# A minibinder against a Nitrospirota globin

We start with a 64-residue minibinder that lays two helices and a short tail against its target, a globin from Nitrospirota.

Here is the target: MSDVLKSFQRVRHQGLAEKFYEALLQADPRIKMMFKNTNFERQRELFVHGVLMLIEYANGKTLGEMAIKRLGELHSRRKMSVPPDLYPIWVNCLVETLAKLDPEFSPALDRQWRETLQKGLDVMTRMY

And here is the starting design: DVSAEEDDEDQEEFIELDDEAASSGDSAETARLKKAIEKILKKLVKRYIDALDEAVKNNNSLLI

In silico complex, binder last:
Amino acid sequence: MSDVLKSFQRVRHQGLAEKFYEALLQADPRIKMMFKNTNFERQRELFVHGVLMLIEYANGKTLGEMAIKRLGELHSRRKMSVPPDLYPIWVNCLVETLAKLDPEFSPALDRQWRETLQKGLDVMTRMY
Amino acid sequence: DVSAEEDDEDQEEFIELDDEAASSGDSAETARLKKAIEKILKKLVKRYIDALDEAVKNNNSLLI
């Protein structure tokens, strides 16, 4: 099991999604507007699954690739037109939240998380 | 919300089964078990993809 997946397992039941969205909604007015009428209980579930699929993709898993390709299509100009310049904001909010929640968080784990997330996000950016 | 509890159980099941599949040995029985685990993992991922598609169909917001 990778260090990133171990980190995720330590925090996923420790309010990760809740604290993440608390930060995300304050990070950019476009994001706040996007989520103004959101059912956050459902949205938190999608977020946690999405993080897991990014980890799986980074680990070379075919099922992770399947999920990331669908995420990329749904975020693209063909569907929801979610600007990819929001992805670095999303990453920063997630990693800052992890730093608050994971007692084993370190500069090395910070780098590993960012590298892991970027692999799938680069695919999604290219699919825009 | 029963859907929220089911999704959390699905995530935990996915992580456990994915780890089991990666560590499976080479016997014929172990190969059959690995294939069965991979089939379950595929169903769980398809369920997640269906949930994403439903959110977009309902014009719900999506940011990863």

The binder's first helix is rich in acidic residues, which pair with the target's R12, R42 and K61. Its second helix presents V45, Y48, I49, L52 and V56 to a mostly nonpolar surface, and its tail reaches the target's F35, H75 and W90. These structures and all the effects that follow are a model's predictions, plausible but untested by experiment.

Each variant is built on the best design so far, which we call the template, and is compared with it. Substitution positions always refer to the binder.

1. We substitute Y to D at position 48 and A to L at position 55. Y48 lies against the target's L46, H49, M53 and A67, while A55 only grazes target L46. Predicted association is strongly disfavored relative to the template, which we keep. No reliable bound arrangement emerges. A charge in those largely nonpolar surroundings is a likely cause, though the two substitutions are not separated.

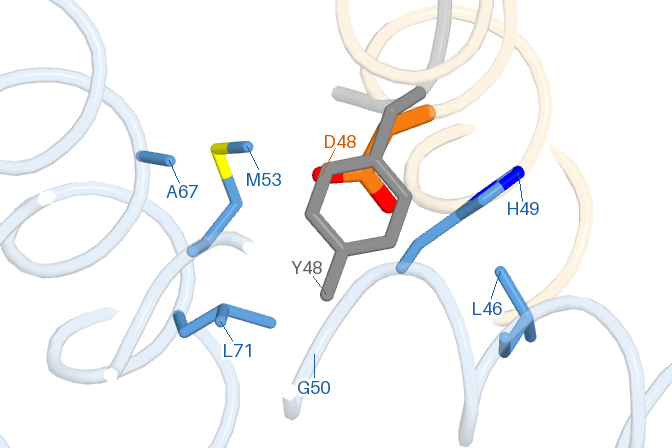
Y to D at position 48, with the old side chain gray, the new one orange, and target residues including L46, H49 and M53 blue. These views use one predicted model apiece and draw its polar contacts as dashes; the discussion ignores those that don't recur across predictions.

2. Now we try Y to R at position 48 alone, replacing the same ring between the target's L46 and M53. This variant is predicted to be a far weaker binder, so the template stays. The model cannot place it with confidence. Arginine is long, but presumably its length cannot make up for burying a charge and losing a ring.

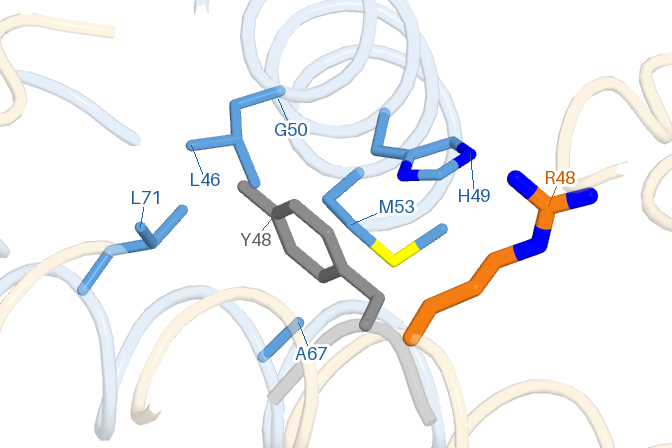
Y to R at position 48, among target L46, H49, M53 and A67.

3. Next comes D to N at position 7. D7 forms a salt bridge with the target's R42 but also lies against its like-charged E45. The model expects essentially unaltered binding, and we keep the template. N7 still touches target E45. Removing the charge gives up an attraction and a repulsion together, and these may cancel.

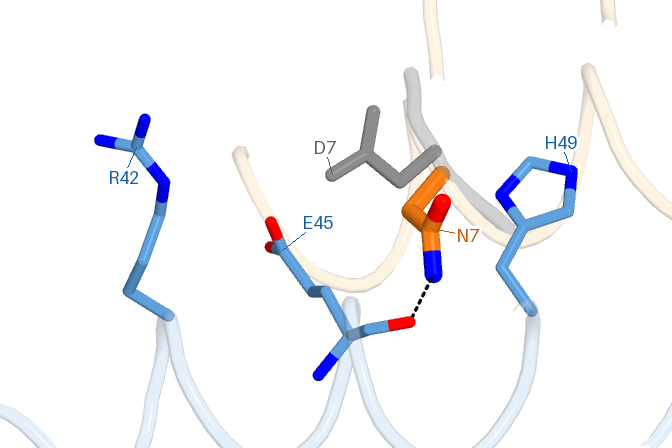
D to N at position 7, beside target R42, E45 and H49.

4. We combine D to K at position 7, I to V at position 15 and V to M at position 45. On the target, D7 pairs with R42, I15 meets F8, Q9 and L52, and V45 meets M53 and L63. Computed association is heavily disfavored, and the template stands. K7 pairs with target E45, but V15 hardly reaches the surface. M45 touches target L63 and A67, while the binder's I49 loses target M66 and A67. Disturbed packing may outweigh the new salt bridge.

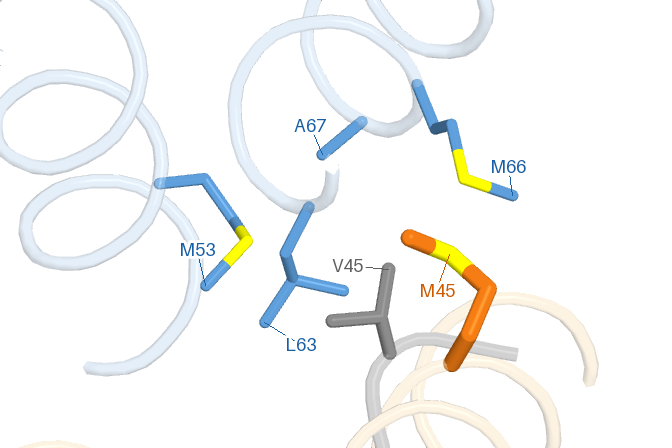
V to M at position 45, near target M53, L63, M66 and A67.

5. Here we make K to R at position 42 and Y to N at position 48. K42 rests on the target's L63, and Y48 fills the space by its L46 and M53. We get a much weaker predicted binder, with no dependable placement, and set it aside. Since K to R is conservative, suspicion falls on N48, which is neutral but small and polar.

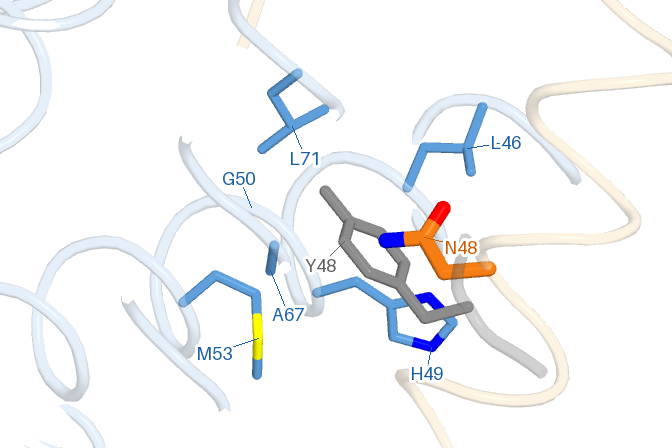
Y to N at position 48, among target L46, H49, M53 and A67.

6. Now take D to W at position 8 and L to T at position 63. D8 pairs with the target's R12, and the binder's L63 nestles among target L24, I31, F35, Y87 and W90. The model expects diminished binding, so neither is kept. W8 finds target E45 and H49, but T63 retains only F35 and W90 from its cluster. Threonine is probably too small and polar there, although position 8 may contribute.

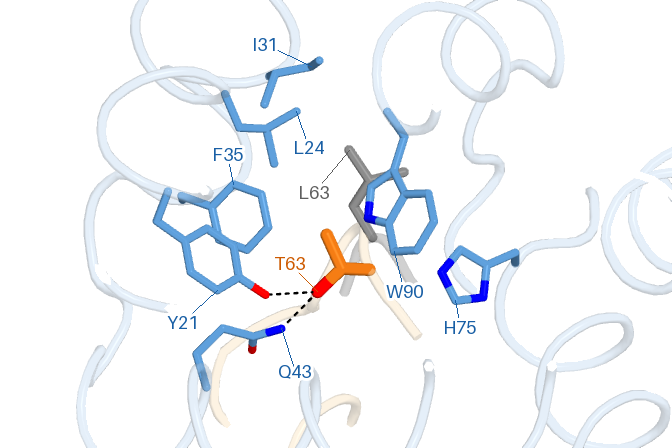
L to T at position 63, with target L24, I31, F35 and W90.

7. We pair D to N at position 7 with I to V at position 64. D7 sits by the target's R42 and E45, and I64 touches its H75, Y87, W90 and L121. Predicted association is on par with the template, which remains. N7 hydrogen bonds to the backbone of target E45. V64 stops packing against target H75 but keeps the other contacts, which may be enough.

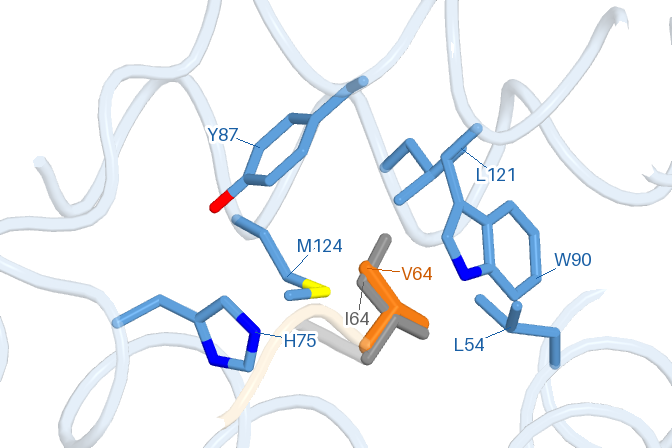
I to V at position 64, with target H75, Y87, W90 and L121.

8. This variant carries E to I at position 12, Y to F at position 48 and A to Q at position 51. E12 pairs with the target's R12, Y48 lies by its L46 and M53, and A51 skims its R42 and L46. It is modelled as a weaker binder and is dropped. F48 adds target G50 and L71, and Q51 hydrogen bonds to target E45 and H49, but I12 scarcely reaches R12. Losing that polar link might matter, though we cannot assign blame among three substitutions.

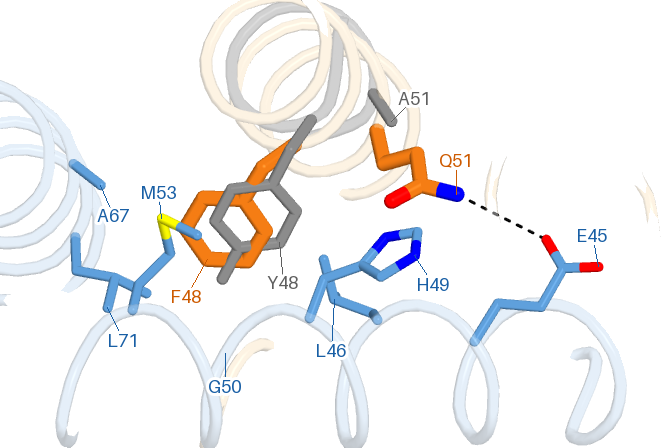
Y to F at position 48 and A to Q at position 51, with target E45, H49, G50 and L71.

9. We try Y to H at position 48 and L to R at position 52. Y48 contacts the target's L46, H49, M53 and A67, and the binder's L52 contacts target L71 and L74. The model expects greatly diminished binding, leaving the template in place. There is no trustworthy structure to inspect, but both new side chains seem too polar for this leucine-rich surface.

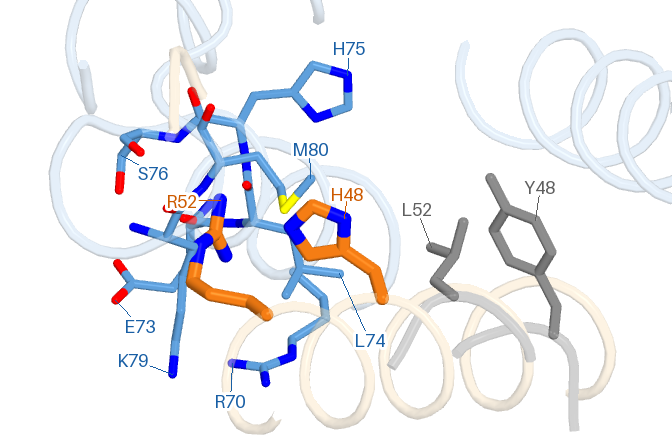
Y to H at position 48 and L to R at position 52, laid onto the earlier design's pose near target R70, L74 and H75.

10. Next are Y to L at position 48, L to H at position 52 and I to E at position 64. The old residues touch, among others, the target's M53, L71 and W90 respectively. Association is predicted to be strongly disfavored, and we keep none of them. The model settles on no clear placement. Plausibly, several nonpolar anchors weaken at once, so we learn little about L48 itself.

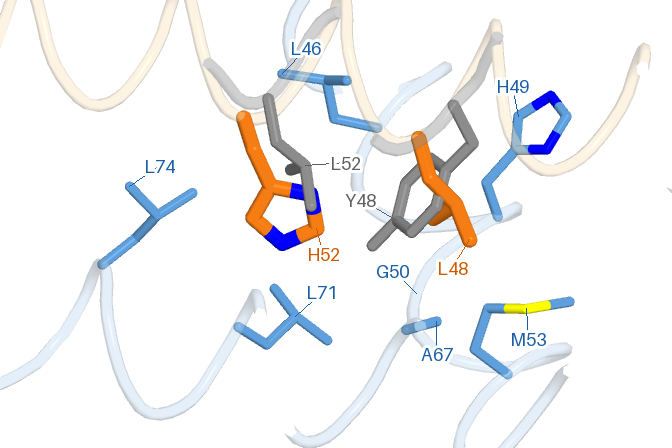
Y to L at position 48 and L to H at position 52, laid onto the earlier design's pose near target L46, M53, L71 and L74.

11. We make L to T at position 41 and I to L at position 49. L41 brushes the target's L63, and I49 lies on its M66, A67 and R70. This is a weaker predicted binder, so the template holds. T41 touches target L63, but L49 loses target M66, and the binder's Y48 loses target A67. Side-chain branching may matter here, even at equal size.

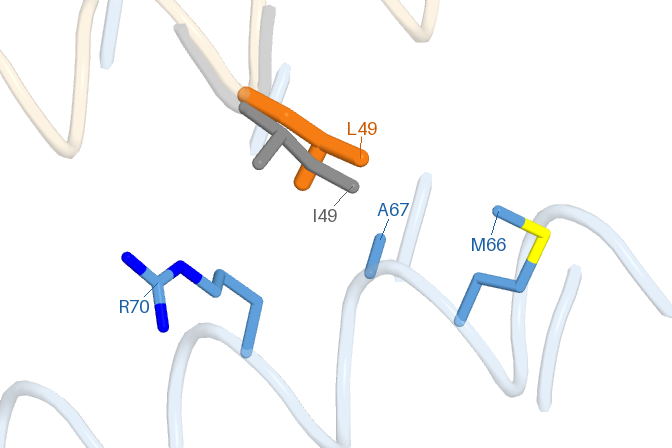
I to L at position 49, against target M66, A67 and R70.

12. Now consider D to Q at position 1, where D1 has no lasting contact with the target. The model expects about the same binding, and we retain the template. Q1 just reaches the target's R42, which gains a backbone hydrogen bond with the binder's V2. A loose chain end probably contributes little.

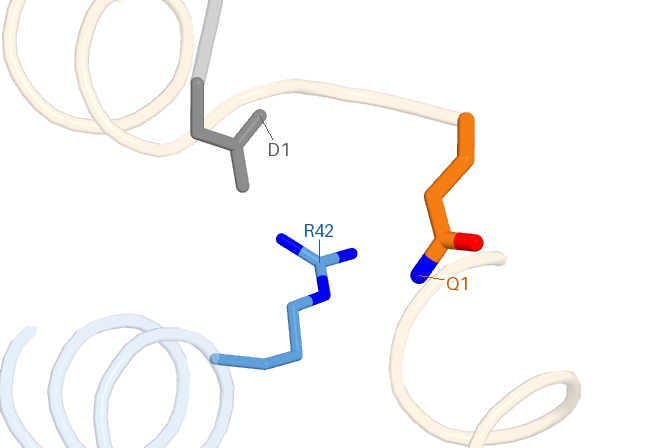
D to Q at position 1, near target R42, with the old binder laid onto the new pose.

13. We take I to V at position 64 alone, where I64 meets the target's H75, Y87, W90 and L121. Computed association is level with the template, which stays. V64 loses its packing against target H75 while keeping the backbone hydrogen bond to it. Isoleucine's extra carbon appears dispensable.

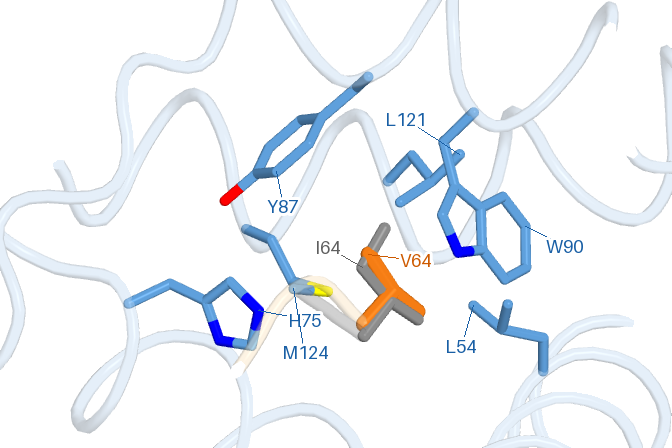
I to V at position 64, among target H75, Y87, W90 and L121.

14. We take Y to F at position 48 alone, removing the hydroxyl from the ring that touches the target's L46, H49, M53 and A67. This variant is predicted to be a stronger binder and becomes the template. F48 keeps those neighbors and adds target G50 and L71, while the binder's D7 and D8 gain hydrogen bonds to target H49 and H13 respectively. The ring probably settles better without a polar group to bury. The setback in variant 8 therefore seems to involve its other substitutions.

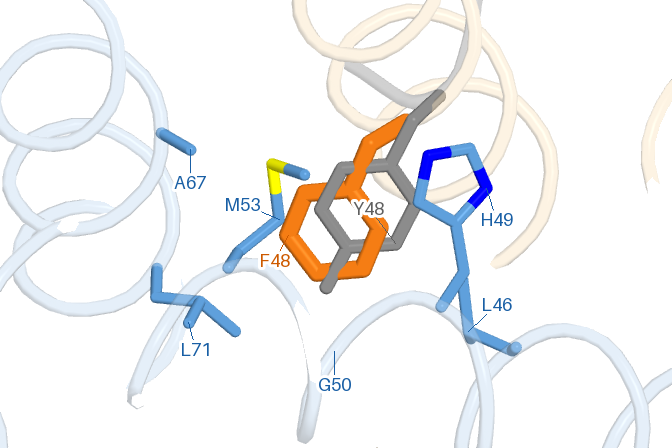
Y to F at position 48, among target L46, G50, M53 and L71.

15. We introduce Q to T at position 11, F to W at position 14 and K to V at position 42. Q11 hydrogen bonds to the target's R12, F14 lies on its L52 and E56, and K42 rests on its L63. The model expects diminished binding, so we keep the template. T11 touches target R12 without the hydrogen bond, W14 adds target L5, and V42 keeps its neighbor. The lost bond or the bulkier ring could be responsible.

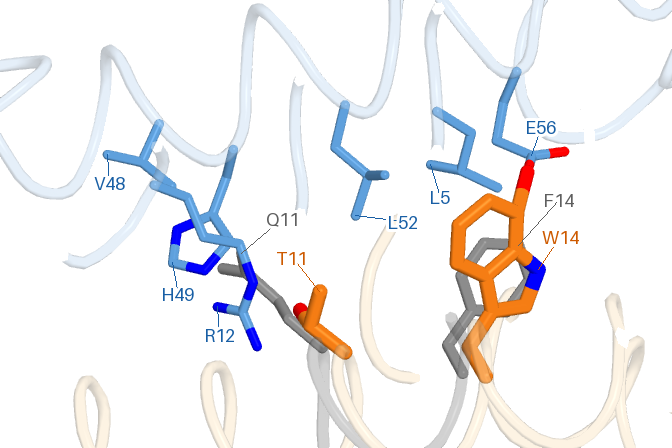
Q to T at position 11 and F to W at position 14, with target L5, R12, L52 and E56.

16. Now we make A to P at position 4, E to Q at position 12 and A to S at position 22. A4 touches the target's E45, E12 bonds with its Q9 and R12, and A22 grazes its M1. Predicted association is favored, and all three enter the template. P4 stays on target E45, Q12 hydrogen bonds to target R12, and S22 bonds to the backbone of target M1. That new bond may help, as may proline near the start of a helix, but neither is isolated.

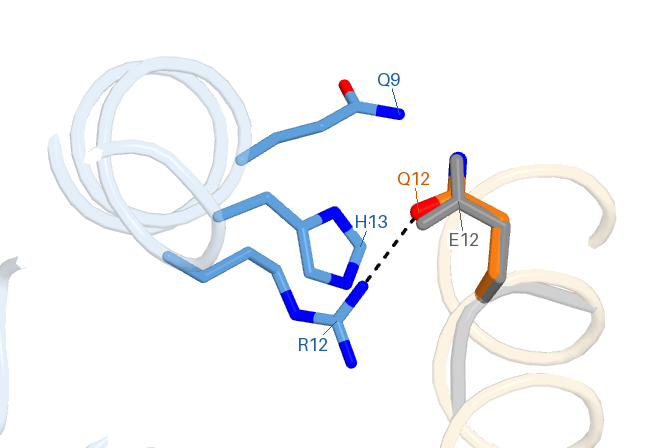
E to Q at position 12, beside target Q9, R12 and H13.

17. We try F to W at position 14 with E to K at position 38. F14 lies on the target's L52 and E56, and E38 only skims its L63. The result is a far weaker predicted binder, which we discard. Both new residues keep the same neighbors, so local contacts do not explain it. Elsewhere, the binder's Q12 loses target R12, and its I15 loses target F8 and R12. Tryptophan, shared with variant 15, may displace the first helix, though the charge reversal could also matter.

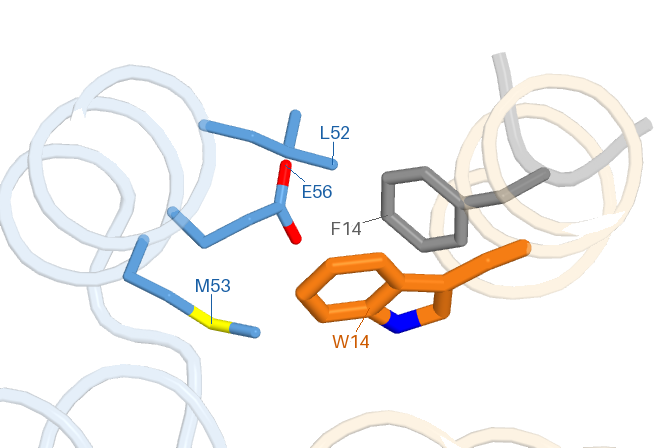
F to W at position 14, against target L52, M53 and E56.

18. We combine D to N at position 7 with D to V at position 18. D7 now hydrogen bonds to the target's H49, and D18 makes only glancing contact with its M1, L5 and K61. The model expects improved binding, and both are carried forward. N7 keeps the hydrogen bond, while V18 settles against target M1 and L5. That nonpolar contact is the likelier cause, since N7 made little difference alone, albeit on an earlier template.

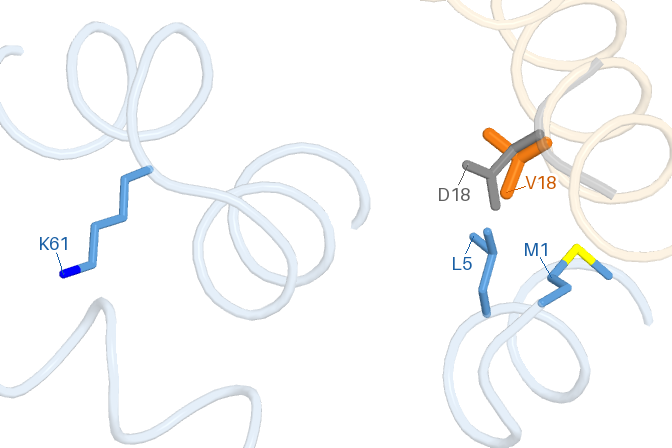
D to V at position 18, near target M1, L5 and K61.

19. We substitute Q to T at position 12, F to Y at position 14 and L to I at position 52. Q12 bonds to target R12, F14 touches target L52 and E56, and the binder's L52 meets target L46, R70, L71 and L74. Predicted association is on par with the template, which we keep. T12 preserves its bond, Y14 adds one to target E56, and I52 loses target L46. These small changes may offset one another, or each may matter little.

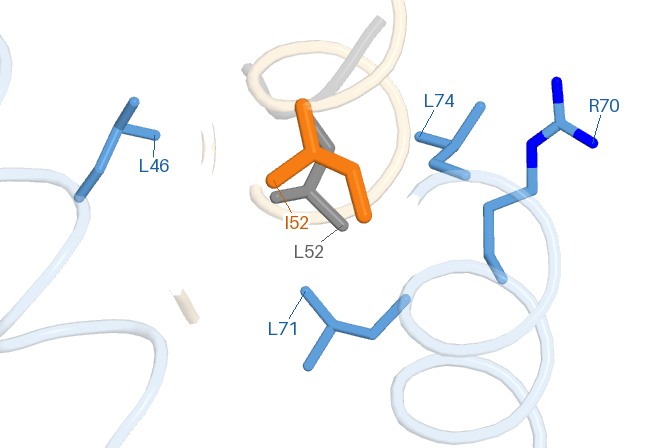
L to I at position 52, with target L46, R70, L71 and L74.

The best design overall is variant 18, which differs from the start by P4, N7, Q12, V18, S22 and F48. It is predicted to bind far better than the starting design, and the model is confident in its interface.

Here is its sequence: DVSPEENDEDQQEFIELVDEASSSGDSAETARLKKAIEKILKKLVKRFIDALDEAVKNNNSLLI

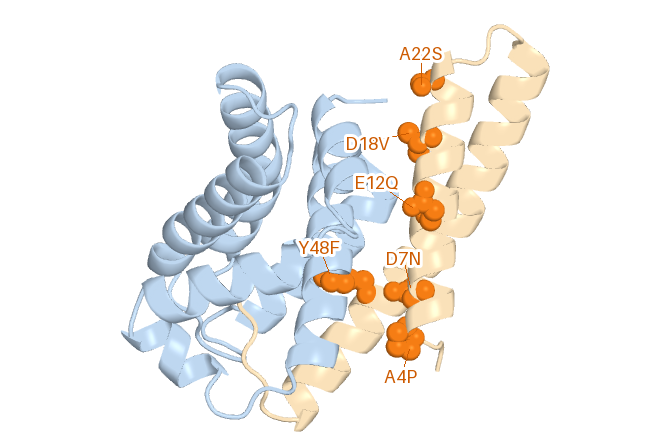
The whole final complex, with the target pale blue, the binder pale orange, and side chains that differ from the start as orange spheres.

So what does this target want? The predictions favor a nonpolar second helix built around position 48, where phenylalanine does better than tyrosine in the pocket lined by the target's L46, G50, M53 and L71. Around it, the binder's V45, I49, L52 and V56 supply aliphatic packing, and its D53 pairs with target R70. In the tail, the favored design keeps leucine at position 63, against target F35 and W90, while either isoleucine or valine serves at position 64.

Along the first helix, the predictions favor hydrogen-bonding partners for target R12 at positions 11 and 12, phenylalanine or tyrosine at position 14, and nonpolar side chains at positions 15 and 18 facing target M1 and L5. These preferences are less certain, because they come from combined substitutions.

The clearest thing to avoid is a charge at position 48. The combined variants also argue against small polar residues there, polar residues at positions 52 and 63, and tryptophan at position 14.